# Molecular recognition of a plant RWD domain-containing protein by a nanobody

The target is an RWD domain-containing protein from Mesangiospermae.

Target sequence: MIDYAQEQEMEIEALQAILMDEFEEIDASDSGLNTSNRCFQITISPQEEDDEETSKVLLALVFAHTEKYPDEPPLLHVKSLKGISLEHLQALKQKLEEEASENLGMAMIYTLISSAKEWLDETFRQVVVEEVVETTKDDVR

Starting nanobody, numbered sequentially along the chain: QVQLQESGGGLVQAGGSLRLSCAASGSVKNVLALTWYRQAPGKQREWVATMEKSGGTYYASSVEGRFTLSRDNAKNTVYLQMNSLKPEDTAVYYCNLQARGASYWGQGTQVTVSS

Co-folded model of the target and the binder:
Amino acid sequence: MIDYAQEQEMEIEALQAILMDEFEEIDASDSGLNTSNRCFQITISPQEEDDEETSKVLLALVFAHTEKYPDEPPLLHVKSLKGISLEHLQALKQKLEEEASENLGMAMIYTLISSAKEWLDETFRQVVVEEVVETTKDDVR
Amino acid sequence: QVQLQESGGGLVQAGGSLRLSCAASGSVKNVLALTWYRQAPGKQREWVATMEKSGGTYYASSVEGRFTLSRDNAKNTVYLQMNSLKPEDTAVYYCNLQARGASYWGQGTQVTVSS
Repeated sequence: MIDYAQEQEMEIEALQAILMDEFEEIDASDSGLNTSNRCFQITISPQEEDDEETSKVLLALVFAHTEKYPDEPPLLHVKSLKGISLEHLQALKQKLEEEASENLGMAMIYTLISSAKEWLDETFRQVVVEEVVETTKDDVR
Repeated sequence: QVQLQESGGGLVQAGGSLRLSCAASGSVKNVLALTWYRQAPGKQREWVATMEKSGGTYYASSVEGRFTLSRDNAKNTVYLQMNSLKPEDTAVYYCNLQARGASYWGQGTQVTVSS
């Protein structure tokens, strides 16, 4: 028998340790999720070289576990902390909900965070202009 | 398809060291992280440490400073070096490999720390 509560608590502990200040519990009334369950917010930036305070975009990913998570998807909400349009938020939310459905049976929040981070990086990436600037600044990969 | 095998467990006196290994056989695509968990008899399973694909390492507060993750990519193996072991570290240790769309568990290896 799967102990859903145990799996959920273990995931929260790991996320807290991995994400530290970017991971926080929030009041359910502030979550946008319409739930009485515990709600968490993760601050996500694109892959930046060194300085996240100078990022042009910041995302908040809000989640709550559902009673039978991870056999059911989590509740998800996305919002812009900085520089992200409503159209981009709607596209990201749809992408994350589709991915959640593909990852049932597994603790998936870290996977969703990774996906959101990659999506932000790709969507808001500065393209190196090769014709005018021959300097290749090595992007940290 | 993908199988994980833990090894390196055993009996050790308090203050001693052990190194656990988690070796993956088979091809694993889209790896995100490898995590060690442990479970003592009659207790809830507990998160111990995670290594991200990028090489970042993170530890539970109960083991930070005593346990260290490392890896050998040529062998598809992640190691958990456990130093300054305490009786409270006694547990079965499991590794978990998380990838997009898949999660894999090892069978576990017993670590017993005696006084």

All structures and binding outcomes described here are computed predictions, not measurements.

## Mutant 1

Changing the nanobody's Ala33 to Leu in CDR1 and Glu52 to Leu in CDR2 was predicted to improve binding greatly. Position 33 lay against the target's Tyr110 both before and after. Glu52 had touched and hydrogen-bonded to that tyrosine, whereas Leu52 gave up the bond, kept the packing and also reached the target's Ile18.

Ile18 and the tyrosine ring offer a largely nonpolar surface, which probably suited leucines better than a small methyl group and a carboxylate that is costly to desolvate. The share of each change could not be separated. This mutant became the parent, the best design so far and the basis for further changes.

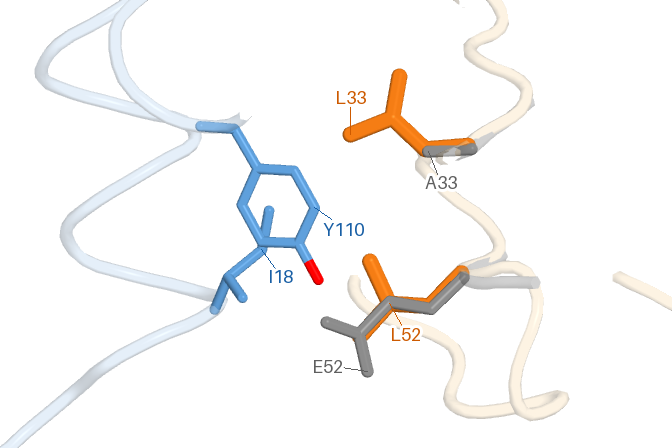
Glu52 to Leu and Ala33 to Leu beside the target's Ile18 and Tyr110, with old side chains gray, new ones orange and target residues blue. Only one of the repeated predictions is pictured each time, with dashes for its possible hydrogen bonds; the discussion ignores those that don't recur across predictions.

## Mutant 2

With Leu52 to Arg in CDR2 and Ala102 to Tyr in CDR3, predicted binding was weaker. Arg52 hydrogen-bonded to the target's Tyr110 but lacked the leucine's nonpolar contacts with Tyr110 and Ile18. The nanobody's residue 102 only grazed the target's Met106, whether alanine or tyrosine. A hydrogen bond at position 52 thus seemed a poor exchange for hydrophobic packing, and the parent was kept.

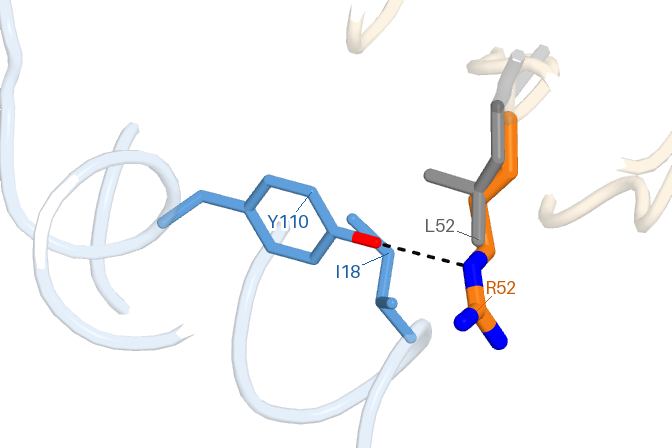
Leu52 to Arg, with the target's Ile18 and Tyr110.

## Mutant 3

Leu32 to Val and Leu33 to Arg in CDR1, together with Tyr59 to Glu in CDR2, came out far behind in the prediction. No reliable complex emerged. In the parent, Leu32 had rested on the target's Tyr110 and Thr111 and Leu33 on Tyr110, while Tyr59 only brushed Ala17. Shortening one leucine and replacing its neighbor with a charged residue may have disrupted the packing around Tyr110. The changes were dropped.

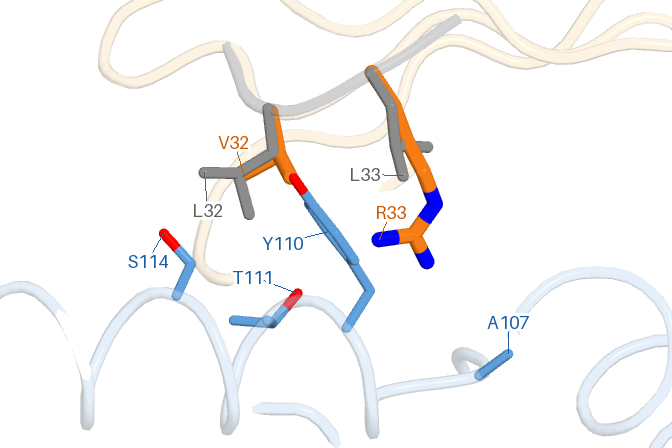
Leu32 to Val and Leu33 to Arg, laid onto the parent's pose near the target's Ala107, Tyr110, Thr111 and Ser114.

## Mutant 4

Tyr58 to Arg in CDR2 and Gly101 to Ile in CDR3 were computed to be strongly unfavorable as a pair. The mutant could not be placed on the target with confidence and was discarded. Tyr58 had covered the target's Ile18, and the backbone of Gly101 had hydrogen-bonded to the target's Asn103. Losing the aromatic ring could have been responsible, as could introducing a β-branched residue that restricts the loop's backbone.

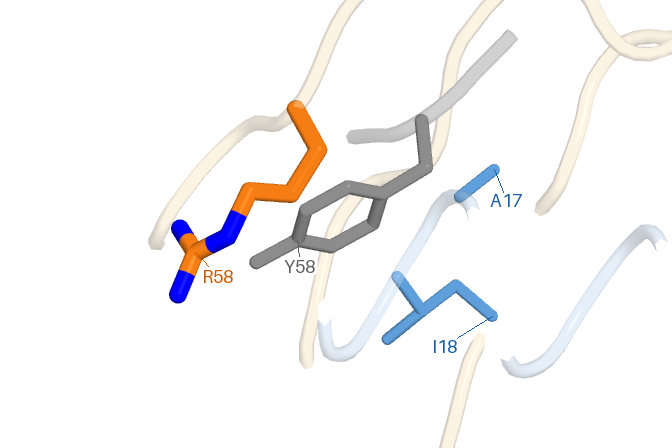
Tyr58 to Arg, with the target's Ala17 and Ile18.

## Mutant 5

The combination of Val31 to Pro in CDR1, Tyr58 to His in CDR2 and Gly101 to Lys in CDR3 was predicted to impair binding. Position 31 had no lasting contact in either form. His58 stayed against the target's Ile18 and added a hydrogen bond to the backbone of Ala17. Lys101 replaced the glycine's backbone bond to the target's Asn103 with a salt bridge to Glu102.

These reasonable-looking contacts did not explain the setback. Proline might have strained CDR1, or the smaller, more polar histidine might have shielded Ile18 less well. The parent remained in place.

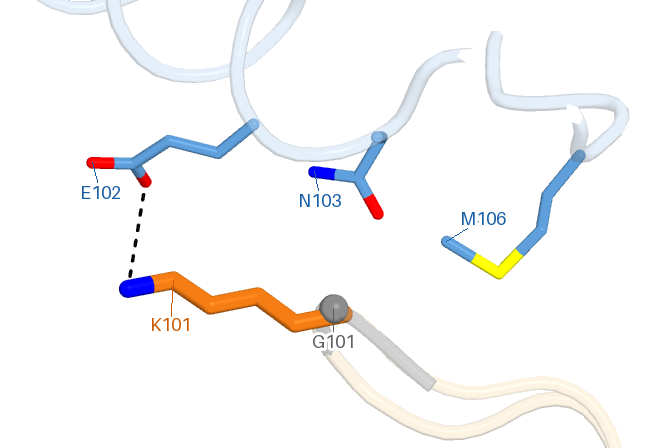
Gly101 to Lys, with the target's Glu102, Asn103 and Met106.

## Mutant 6

Two CDR1 changes, Val28 to Ala and Leu33 to Met, were together predicted to be beneficial. Neither residue at position 28 engaged the target steadily. Met33 packed against the target's Tyr110 as the leucine had, and the nanobody's Arg100 in CDR3 gained a contact with Thr111.

Methionine is flexible, and its polarizable sulfur interacts well with aromatic rings, so it may have fitted Tyr110 more closely. An indirect effect of Ala28 on the loop was also possible. Both changes were carried into the new parent.

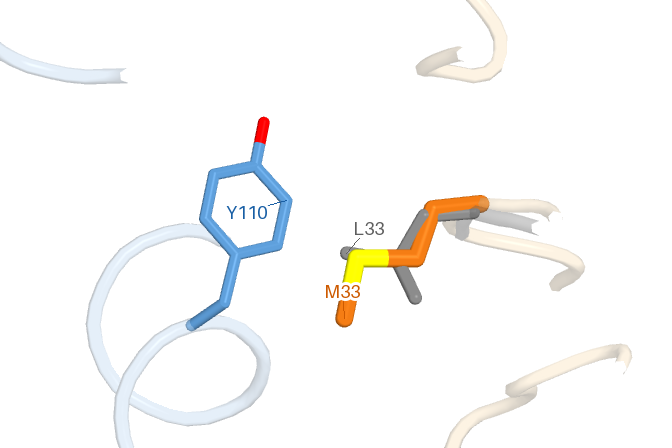
Leu33 to Met, with the target's Tyr110.

## Mutant 7

Predicted binding was much weaker after Leu52 to Glu and Tyr58 to Lys in CDR2 and Arg100 to Asn in CDR3. No dependable binding geometry was found, and the parent was retained.

Leu52 had contacted the target's Ile18 and Tyr110, and Tyr58 its Ala17 and Ile18, so two charges now stood where nonpolar packing had been. Arg100 had lain along the target's Thr111 and Ser115, hydrogen-bonded to the side chain and backbone of Ser114, and formed a salt bridge with Glu118. Asparagine has neither the reach nor the charge of arginine. Any of these losses could have contributed.

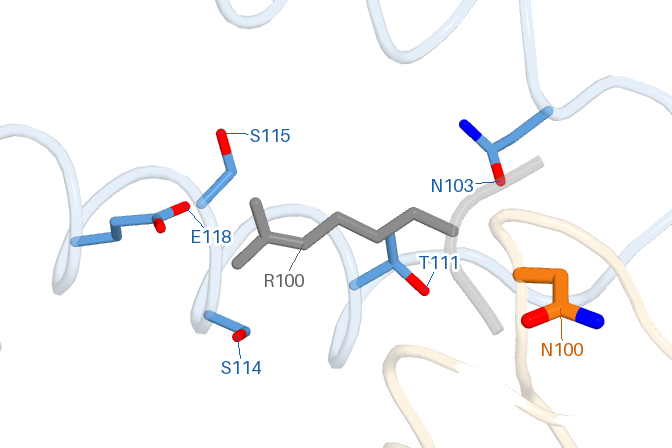
Arg100 to Asn, laid onto the parent's pose near the target's Asn103, Thr111, Ser114, Ser115 and Glu118.

## Mutant 8

Leu32 to Asn in CDR1, Leu52 to Ile in CDR2 and Gly101 to Phe in CDR3 were predicted to be highly deleterious in combination. Asn32 hydrogen-bonded to the target's Thr111, where leucine had packed, and also touched Tyr110. Ile52 preserved the contacts with Ile18 and Tyr110. Phe101 lost the glycine's backbone bond to the target's Asn103 and merely skimmed Glu99, Glu102 and Asn103.

Elsewhere in the nanobody, Gln98 gained a hydrogen bond to Thr111 and Trp105 a contact with Met106. Arg100, however, lost its packing on Thr111 and Ser115 and its bond to the Ser114 side chain, and came near the target's like-charged Lys95. This disturbance of CDR3, perhaps caused by a bulky ring facing polar residues, plausibly outweighed the gains. The mutant was set aside.

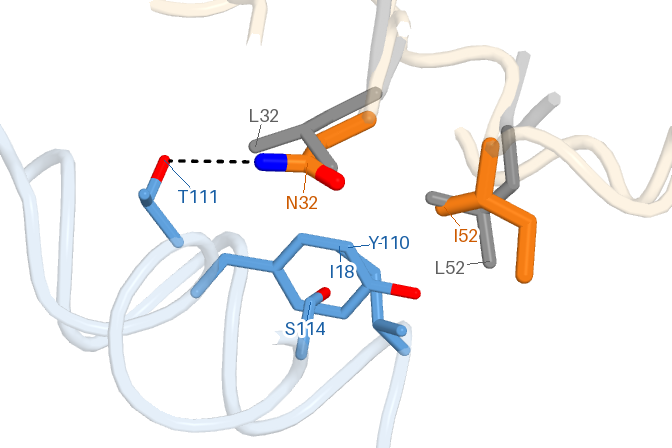
Leu32 to Asn and Leu52 to Ile, with the target's Ile18, Tyr110, Thr111 and Ser114.

## Mutant 9

A mutant carrying Met33 to Val in CDR1, Tyr58 to Val in CDR2 and Arg100 to Met in CDR3 fell far behind the parent in the prediction. Its position on the target was uncertain, and it was not kept. The valines may have been too short to replace Met33 against the target's Tyr110 and Tyr58 against Ala17 and Ile18. Methionine retains much of arginine's length but cannot form its salt bridge with the target's Glu118.

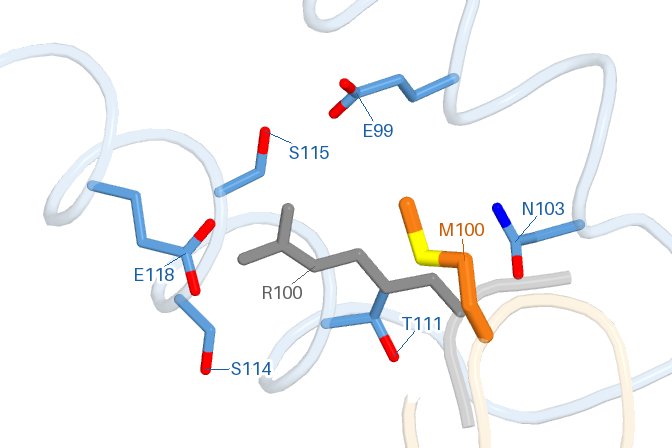
Arg100 to Met, with the target's Glu99, Asn103, Thr111, Ser114, Ser115 and Glu118.

## Mutant 10

Leu32 to Ser in CDR1, with Gln98 to Ser and Ala99 to Leu in CDR3, was predicted to impair binding severely. The model offered no convincing complex, so the parent stood. Leu32 had packed against the target's Thr111, while Gln98 only lightly touched Asn103, Met106, Ala107 and Thr111, and Ala99 grazed Asn103. The serines may have left gaps along this face, or Leu99 may have crowded the loop.

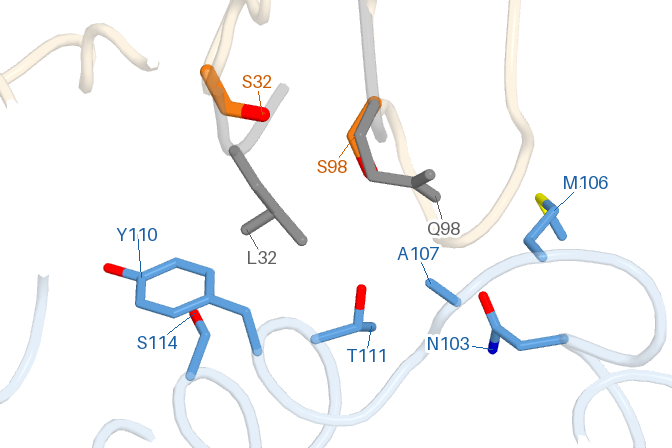
Leu32 to Ser and Gln98 to Ser, laid onto the parent's pose near the target's Asn103, Met106, Ala107, Tyr110, Thr111 and Ser114.

## Mutant 11

Changing Tyr59 to Met in CDR2 and Ala99 to Lys in CDR3 was computed to be very unfavorable. No trustworthy pose was obtained, and neither change was adopted. The old contacts explained little, since Tyr59 had scarcely reached the target's Ala17 and Ala99 had scarcely reached Asn103. These residues may instead have supported the nanobody's own loop structure.

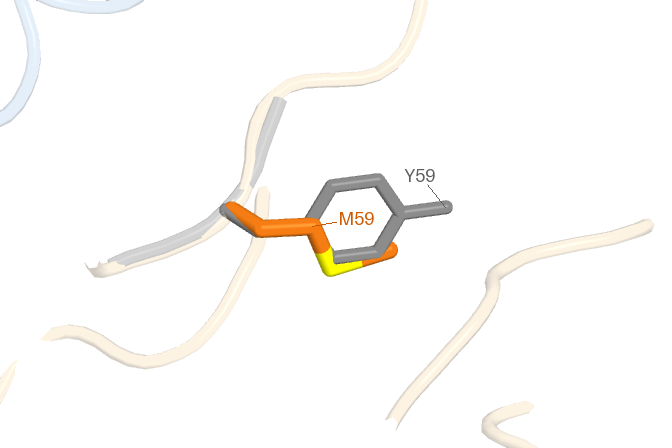
Tyr59 to Met, laid onto the parent's pose, with no target residue close enough to be drawn.

## Mutant 12

Leu52 to Trp and Tyr58 to Trp in CDR2, plus Arg100 to Tyr in CDR3, made predicted binding far weaker. The binding mode was left unresolved and the mutant was rejected. Leu52 and Tyr58 had both met the target's Ile18, where two indole rings may have been too bulky. Tyr100 also lacked the positive charge that had paired with the target's Glu118.

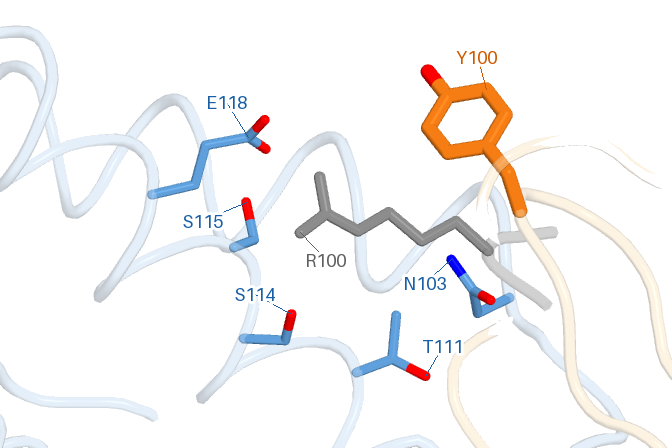
Arg100 to Tyr, laid onto the parent's pose near the target's Asn103, Thr111, Ser114, Ser115 and Glu118.

## Mutant 13

With Lys29 to Ser in CDR1 and Gln98 to Arg in CDR3, the nanobody came out behind in the prediction. It also adopted a different pose. Position 29 made no persistent contact before or after. Whereas Gln98 had sat loosely by the target's Asn103, Met106, Ala107 and Thr111, Arg98 packed against Glu13 on another part of the target and formed a salt bridge with it. That ion pair apparently did not compensate for leaving the original arrangement, and the parent was kept.

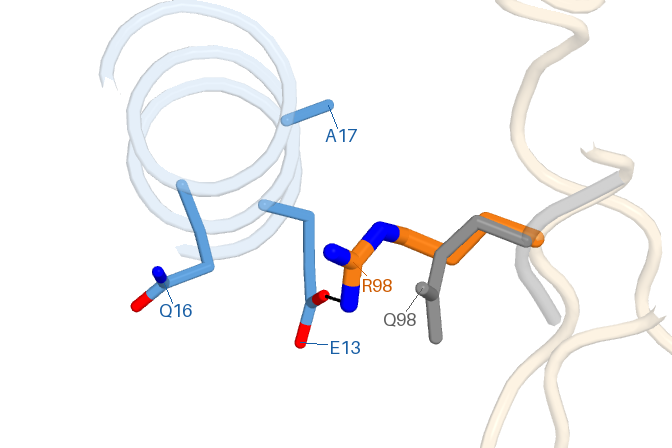
Gln98 to Arg, with the parent laid onto the new pose near the target's Glu13, Gln16 and Ala17.

## Mutant 14

Ser54 to Ala and Tyr58 to Trp in CDR2, combined with Gly101 to Pro in CDR3, were predicted to be strongly deleterious. No well-defined complex formed in the model, and the changes were abandoned. Ser54 had made no stable contact. Tryptophan may have fitted the target's Ala17 and Ile18 less well than tyrosine. Proline, which is rigid and lacks an amide hydrogen, may have upset the backbone bond between position 101 and the target's Asn103.

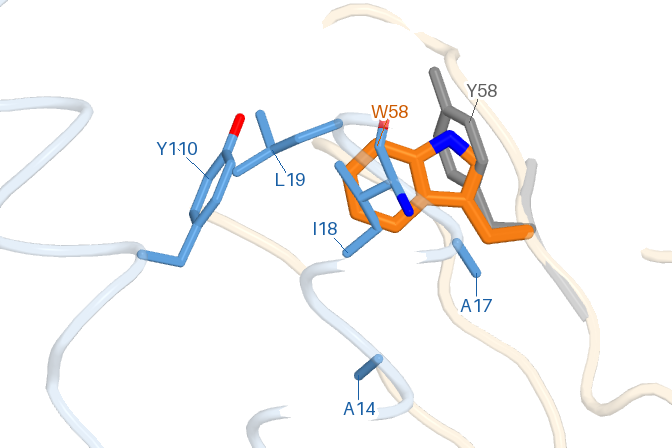
Tyr58 to Trp, laid onto the parent's pose near the target's Ala14, Ala17, Ile18, Leu19 and Tyr110.

## Mutant 15

Lys53 to Asp in CDR2, with Gln98 to Arg and Gly101 to Arg in CDR3, was computed to be favorable. Position 53 had no steady partner as either residue. In place of the glutamine's glancing contacts, Arg98 hydrogen-bonded to the target's Asn103, Thr111 and the backbone of Ala107, and packed against Met106. Arg101 traded the glycine's bond to Asn103 for a salt bridge with the target's Glu102, while Arg100 lost its contact with Thr111.

Long, positive side chains rich in hydrogen-bond donors probably suited this polar loop and its neighboring glutamate. Yet Arg98 had appeared in mutant 13, and a salt bridge to Glu102 in mutant 5, without a predicted gain. The benefit therefore belonged to this combination, and all three changes were kept.

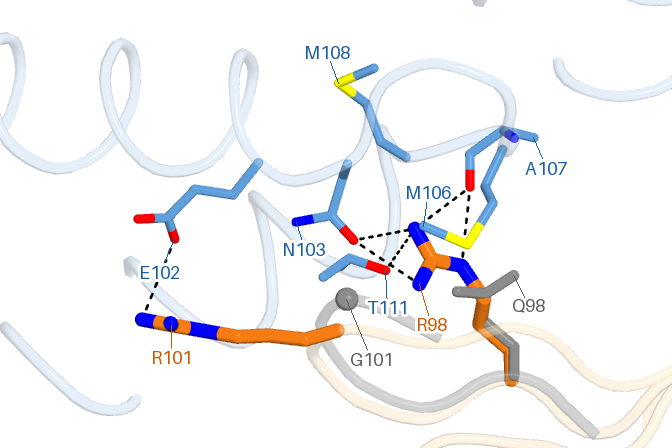
Gln98 to Arg and Gly101 to Arg, with the target's Glu102, Asn103, Met106, Ala107, Met108 and Thr111.

## The resulting design

Mutant 15 was the best design overall, with a confidently modelled interface and predicted binding far stronger than at the start. It carried Val28 to Ala, Ala33 to Met, Glu52 to Leu, Lys53 to Asp, Gln98 to Arg and Gly101 to Arg.

Final sequence: QVQLQESGGGLVQAGGSLRLSCAASGSAKNVLMLTWYRQAPGKQREWVATMLDSGGTYYASSVEGRFTLSRDNAKNTVYLQMNSLKPEDTAVYYCNLRARRASYWGQGTQVTVSS

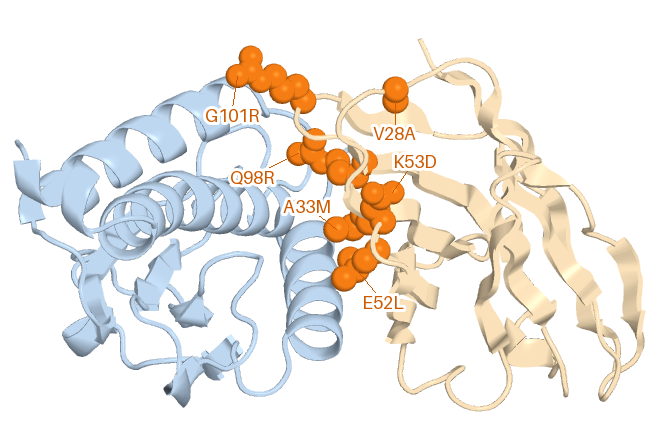
The final complex, with the target pale blue, the nanobody pale orange and the side chains that differ from the start as orange spheres.

## What the target wants from a binder

The predictions favored nonpolar packing around the target's Ile18, Tyr110 and Thr111. In the final model, the nanobody's Met33 and Leu52 met Tyr110, Leu32 met Thr111, and Tyr58 covered Ile18. They also favored arginines in CDR3: Arg98 for hydrogen bonding around Asn103, Ala107 and Thr111, Arg100 for Glu118 and Arg101 for Glu102.

The nanobody's Ser103 rested on the target's Met106, and its framework bound the helix running from Gln6 to Ala17. There, Tyr37, Arg45 and Trp47 surrounded Met10, Arg45 paired with Glu7, Gln44 touched Gln6, and Trp47 extended over Glu13, Ala14 and Ala17. These nanobody positions were never varied, so their preferences remained untested.

The predictions disfavored mutants with charges at nanobody positions 33, 52 or 58, tryptophan at 52 or 58, or isoleucine, phenylalanine or proline at 101. Every mutant replacing Leu32, Tyr58, Tyr59, Ala99 or Arg100 also came out behind, although each carried other changes that may have shared the blame. Overall, the predictions favored adding polar contacts from CDR3 while preserving the nonpolar packing and the original pose.